Q: How can a small helical protein cover an oily patch of helices while also satisfying the charged and polar groups around it? The target is a YbjN domain-containing protein from Bacillaceae, and the design is a 68-residue minibinder.

Target: MSTMAKDRRIKVHKRFVPFFQELKEANIIQDYQQLFMTAFVLGAKQRTENTDRGGLTAIIRAVIFGSGQLDLIRTVLYDRDSVIYEDEECLTKAESFVTTGLEILTTTVIHEFVFTAEDGTVHLLPGKEQEALLALMRYVHEDSVSVPF

Starting binder: MDEDNEDLREAIRALRRFAYNAQIYVTFLAASPKKSGPEGQPAVQAWQKGLEKAFKVLRSFVEIAKRR

A model of the two together, with the target as the first chain:
């Protein structure tokens, strides 16, 4: 095993599992790690974590994360802890930022296009998939001041 | 006392903001039918190249940080 166990799975809070599934079914994401990384960046930008691990459930194979995505996580953690973590620890520590990032995404960035069911799970409003995509892209665009190409 | 490290951290924060935005754009531009056609292809490629460059710089930062 060179850097990470191939069978390692990464967790997200169970209340967001329907949201992951619905975005994939709508072809907004092709795989769950895409939303995981989006949420990670949102949580990391706010420098806020949710360290309650009681609701986390494993839905993402670690092997699908690219080396650049791992280094993005690693450098955020280095800024926080002054420690260069190994790949598996990077992903495990990213989970607390992702919970916060999913809260930010669903209560601010795309809040008009999601709802929370009575059981606490978060869902994409049917028929609002393209509007949610555009809101996310607009948010990212407004946050990108001087993007070099 | 550790000013070089702080300057490096600030540069990395700016780069991370770009990499965050580029990753989101590359992911979701490919999902947009109107922007995945011939006229949208150059924008997707530009964001993708920018992201790859950002990842190379992040890797270089990791190597430097390991030595300190």

A: It has to match both shape and chemistry. All structures and binding effects here come from a prediction model, not from experiments. Each step is compared with the parent sequence, the best design so far. Replaced residues are the binder's, and their partners are the target's.

Q: The first step changes phenylalanine 28 to tyrosine, tryptophan 47 to phenylalanine and arginine 59 to methionine. Phe28 nestles among Ile28, Ile29, Leu133, Leu136 and Met137; Trp47 has no steady partner; Arg59 pairs with Asp71 near Arg74. What happens?

A: Predicted affinity is far lower, with no reliable pose, so the parent sequence stays. Losing the salt bridge may matter, but the three replacements cannot be separated.

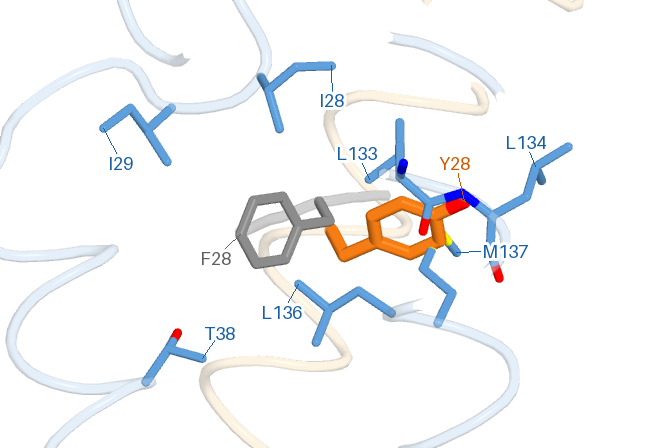
Phenylalanine 28 to tyrosine, overlaid on the earlier pose near Ile28, Thr38 and Met137, with the old side chain gray, the new orange and target residues blue. Here and below, any dashes link polar atoms that lie close in one sampled model; a bond that most other predictions lack is treated as absent in the text.

Q: What about threonine 27 to isoleucine, phenylalanine 55 to methionine and arginine 59 to histidine? The originals touch Gln34, Gly68 and Asp71, respectively.

A: Predicted binding is reduced, and the pose is uncertain. Mostly neutral histidine probably substitutes poorly beside Asp71, though the other replacements could be responsible.

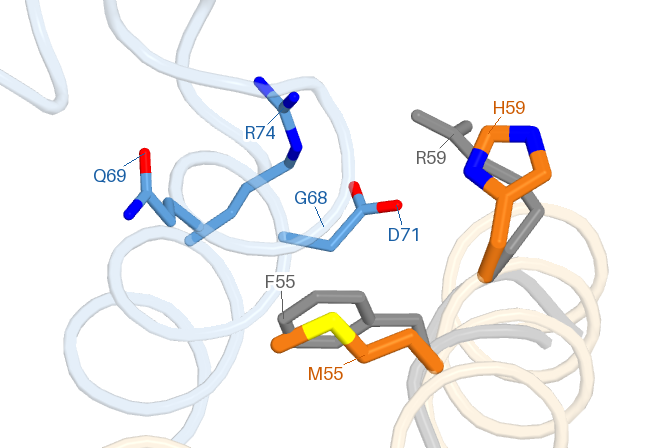
Arginine 59 to histidine and phenylalanine 55 to methionine, near Gly68, Asp71 and Arg74.

Q: Ile24, on the first helix, lies against Thr38, Leu136 and Val140. How does isoleucine 24 to glutamine fare?

A: It is predicted to bind worse, without a dependable pose. A polar amide likely pays to shed water in this greasy spot.

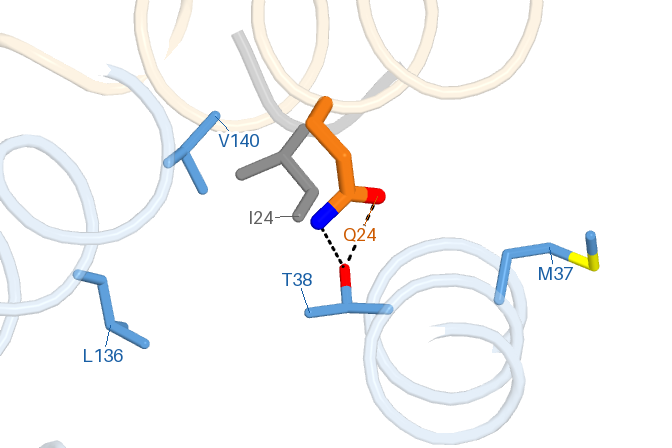
Isoleucine 24 to glutamine, near Thr38, Leu136 and Val140.

Q: And arginine 13 to isoleucine? Arg13 forms a salt bridge with Asp79 but sits near Arg47.

A: Predicted binding is essentially unchanged, so the parent sequence stands. Ile13 only grazes Asp79; the lost attraction and relieved repulsion may cancel.

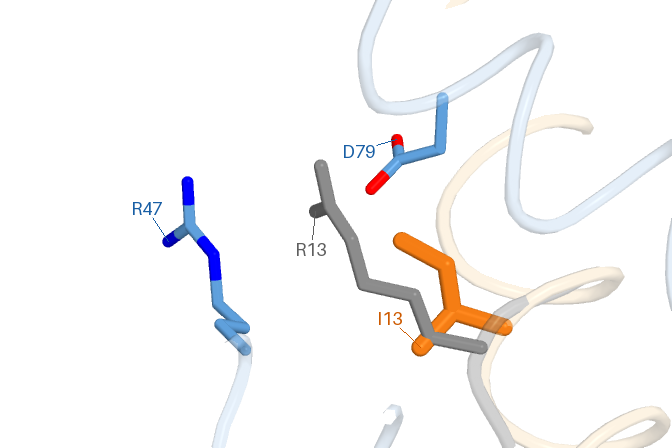
Arginine 13 to isoleucine, near Arg47 and Asp79.

Q: Tyr25 rests on Val140 and His141, and Val62 on Arg74 and Ile84. What of tyrosine 25 to phenylalanine with valine 62 to aspartate?

A: The pair is expected to reduce affinity sharply, and no convincing pose emerges. Burying a charge beside Ile84 could be costly, as could losing the tyrosine hydroxyl.

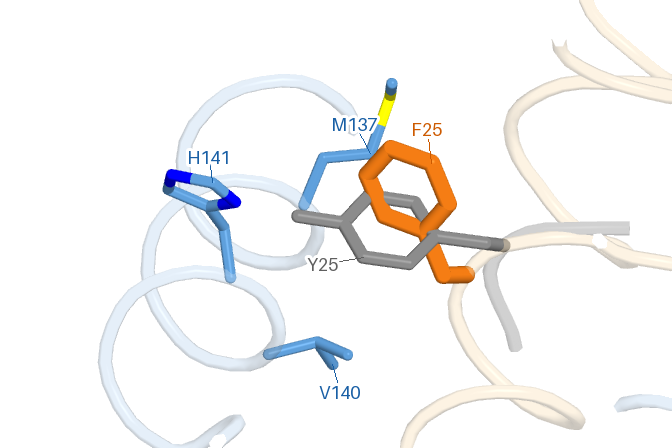
Tyrosine 25 to phenylalanine, near Met137, Val140 and His141.

Q: Next is glutamine 23 to methionine with glycine 50 to alanine. Gln23 touches Met37 and hydrogen-bonds to Gln69; Gly50 has no lasting contact.

A: Predicted affinity is higher, and this becomes the parent sequence. Met23 trades Gln69 for nonpolar contact with Leu72, keeping Met37. Ala50 stays off the target but may steady the second helix. Either could explain the gain.

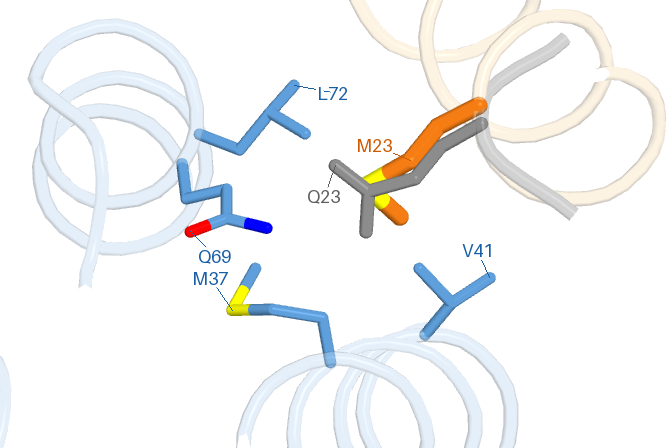
Glutamine 23 to methionine, near Met37, Gln69 and Leu72.

Q: Asn21 now leans on Ser144. What does asparagine 21 to histidine do?

A: Predicted binding is about the same, and it is not kept. His21 retains Ser144 and hydrogen-bonds to Asp143, perhaps offset by the binder's Tyr20 leaving Leu72.

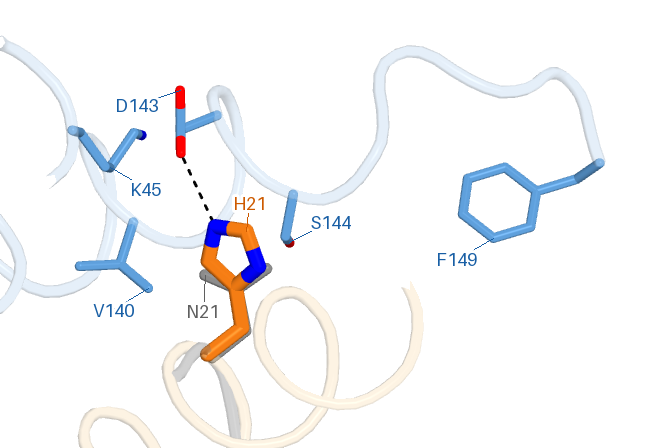
Asparagine 21 to histidine, near Asp143 and Ser144.

Q: Consider arginine 13 to asparagine, arginine 16 to threonine and phenylalanine 28 to alanine. Both arginines pair with Asp79, Arg16 also lies along Leu72, Thr75 and Val76, and Phe28 fills its pocket.

A: This is predicted to bind much worse, with no trustworthy pose. Removing both salt bridges and a large ring probably strips away too much.

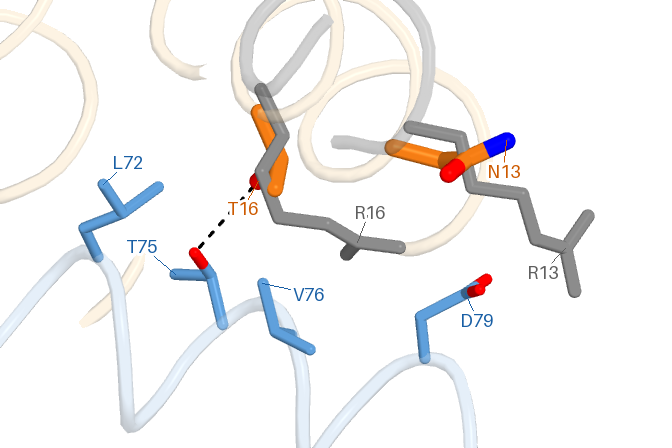
Arginine 16 to threonine and arginine 13 to asparagine, near Thr75 and Asp79.

Q: What about phenylalanine 18 to tyrosine with leucine 58 to phenylalanine? Phe18 meets Phe149, while Leu58 fits against Asp71, Leu72 and Thr75.

A: Predicted affinity is far lower, and the pose is unresolved. A ring may crowd position 58, though the added hydroxyl at 18 could contribute.

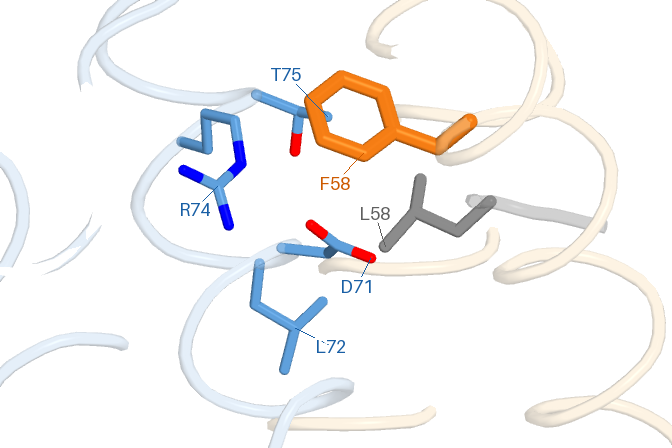
Leucine 58 to phenylalanine, overlaid on the earlier pose near Asp71, Leu72 and Thr75.

Q: And leucine 58 to proline alone, against those same neighbors?

A: Predicted binding is greatly reduced, again with no settled pose. Proline lacks a backbone amide hydrogen and likely distorts the second helix while surrendering leucine's packing.

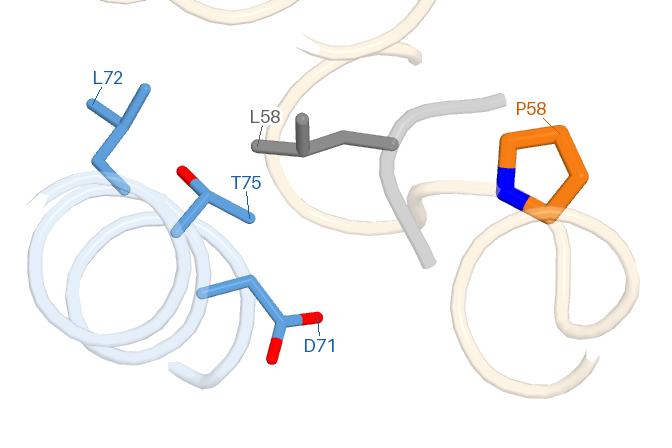
Leucine 58 to proline, overlaid on the earlier pose near Asp71, Leu72 and Thr75.

Q: What about phenylalanine 28 to tyrosine by itself? The ring's neighbors now include Thr38.

A: It is expected to enhance affinity, and joins the parent sequence. Tyr28 keeps the ring contacts and hydrogen-bonds to Thr38, which likely rewards burying its hydroxyl. The first step's loss therefore probably came from the accompanying replacements, although the parent sequence differed then.

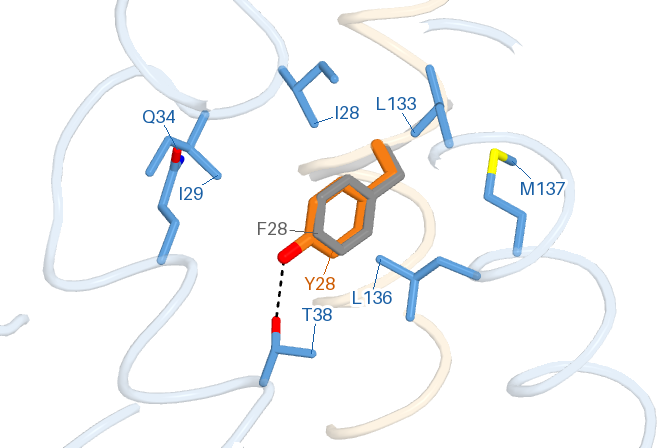
Phenylalanine 28 to tyrosine, near Ile28, Thr38, Leu133 and Met137.

Q: Arg9 engages Tyr78, Asp79 and Ser82, and Ala65 touches Tyr78 and Ile84. How do arginine 9 to lysine and alanine 65 to serine fare?

A: Predicted affinity is much lower, with no credible pose. Lysine keeps the charge but may not reproduce arginine's spread of hydrogen bonds; serine may also suit its nonpolar surroundings poorly.

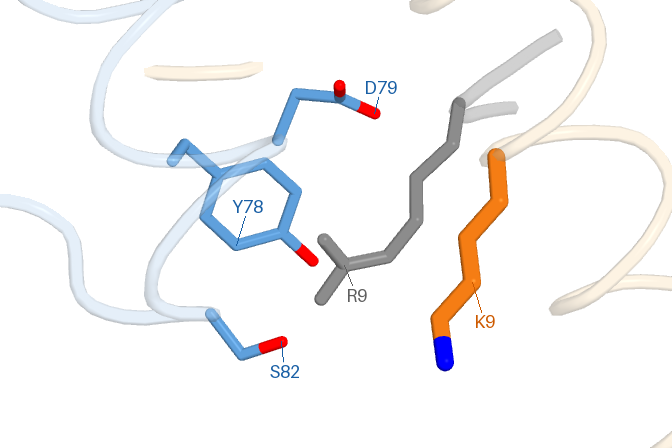
Arginine 9 to lysine, near Tyr78, Asp79 and Ser82.

Q: Then isoleucine 12 to lysine with serine 32 to alanine? Ile12 sits on Thr75, and Ser32, in the loop, brushes Gln130 and Leu133.

A: The variant is predicted to bind far worse, and its placement is uncertain. Another positive charge among the binder's arginines is a plausible cause, but is not isolated.

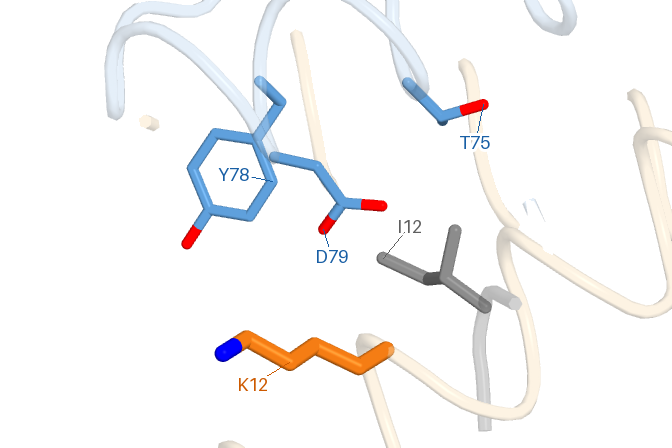
Isoleucine 12 to lysine, overlaid on the earlier pose near Thr75, Tyr78 and Asp79.

Q: Tyr20 covers Val41. What follows from tyrosine 20 to arginine?

A: Predicted binding is strongly reduced, with no firm pose. Arginine likely covers this nonpolar surface poorly and may be repelled by the target's Lys45.

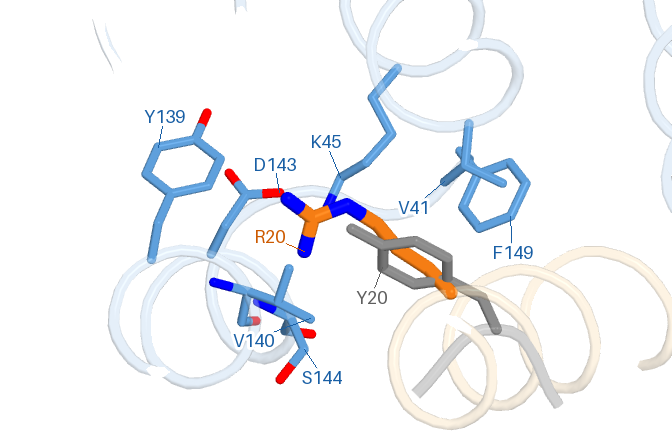
Tyrosine 20 to arginine, overlaid on the earlier pose near Val41, Lys45 and Val140.

Q: Lys66 lies against Ile84. What about lysine 66 to phenylalanine?

A: It is expected to reduce affinity greatly, leaving no reliable pose. The contacts do not explain why, since a ring might seem to suit isoleucine.

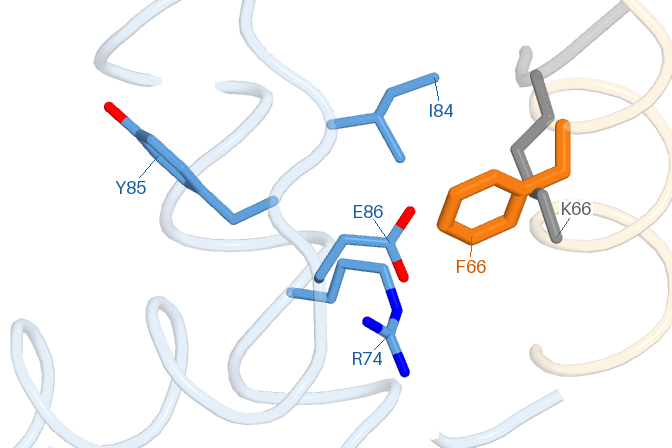
Lysine 66 to phenylalanine, near Arg74, Ile84 and Glu86.

Q: Take alanine 30 to glutamine, serine 32 to methionine and alanine 65 to leucine. Ala30 has no regular partner, Ser32 skims Gln130 and Leu133, and Ala65 meets Tyr78 and Ile84.

A: Predicted binding is improved, and all three enter the parent sequence. Met32 spreads over Leu133, Leu134 and Met137, Leu65 keeps alanine's partners, and the binder's Gln30 just reaches the target's Gln30. More nonpolar burial is the likely reason, though no single replacement can be credited.

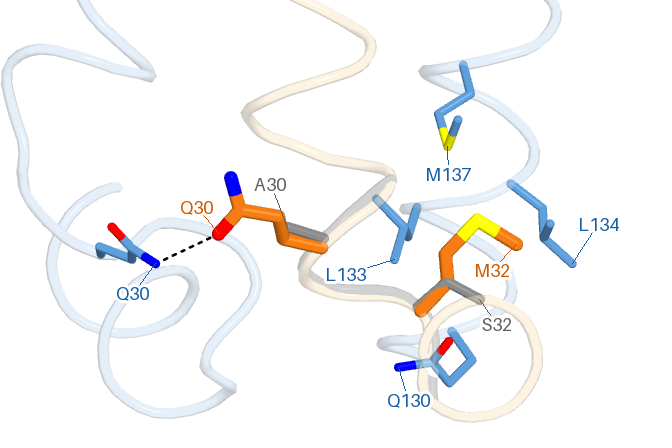
Serine 32 to methionine and alanine 30 to glutamine, near the target's Gln30, Leu133, Leu134 and Met137.

Q: What about going back, tyrosine 28 to phenylalanine? Tyr28 occupies the pocket and hydrogen-bonds to Thr38.

A: Predicted affinity is lower. The ring still packs, but the hydrogen bond disappears, supporting a role for the hydroxyl. The binder's Arg16 also loses Phe149.

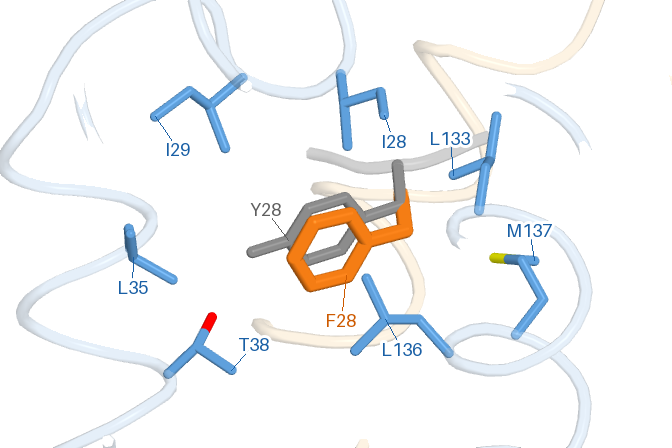
Tyrosine 28 to phenylalanine, near Ile28, Thr38 and Leu136.

Q: And tyrosine 28 to alanine, in that same pocket?

A: It too is predicted to bind worse, so Tyr28 stays. Alanine reaches only Leu133 and Met137, probably leaving a cavity as well as losing the hydrogen bond.

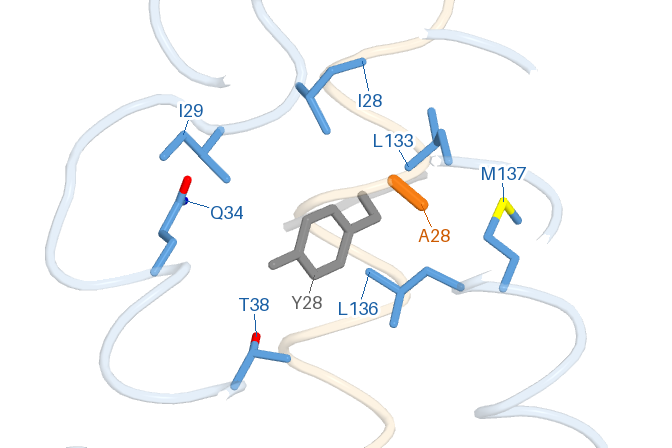
Tyrosine 28 to alanine, near Thr38, Leu133 and Met137.

Q: What of lysine 35 to glutamate with phenylalanine 55 to tyrosine? Lys35, in the loop, has no steady contact; Phe55 lies on Gly68 and Leu72.

A: Predicted binding shows little change, and neither is kept. Glu35 remains unpartnered, and Tyr55 packs as before, its hydroxyl apparently adding nothing.

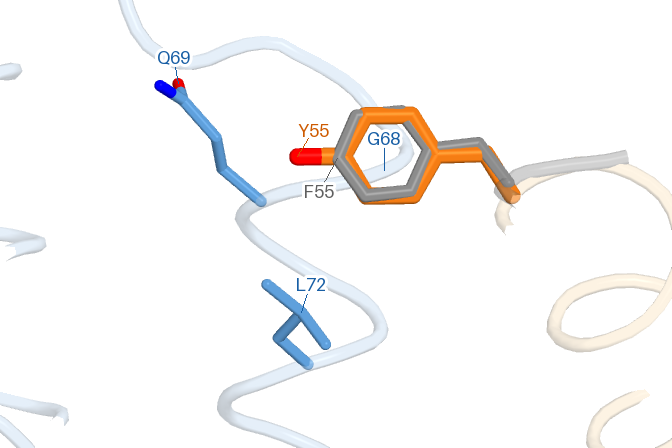
Phenylalanine 55 to tyrosine, near Gly68, Gln69 and Leu72.

Q: Which design is best overall?

A: The one carrying Met23, Tyr28, Gln30, Met32, Ala50 and Leu65. Its predicted affinity is far higher than the start's, and its modelled interface is confident.

Final binder: MDEDNEDLREAIRALRRFAYNAMIYVTYLQAMPKKSGPEGQPAVQAWQKALEKAFKVLRSFVEILKRR

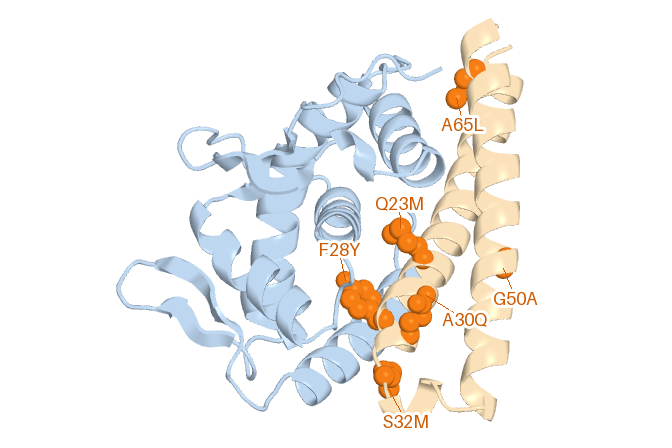
The whole final complex, with the target pale blue, the binder pale orange and side chains differing from the start as orange spheres.

Q: So what does this target want?

A: The predictions favor nonpolar packing with well-placed polar groups. On the binder's first helix, that means tyrosine at 28, filling the pocket and bonding to Thr38, with Ile24 and Tyr20 covering neighboring oily surface. The second helix contributes Leu58 and Lys66. Evidence from combined replacements also favors methionines at 23 and 32, leucine at 65, arginines at 9 and 16 facing Asp79, and Arg59 facing Asp71. Binder positions 13, 21, 35 and 55 appear more tolerant. The predictions argue against a polar residue at 24, a positive charge at 20, a smaller side chain at 28, proline at 58 and a ring at 66.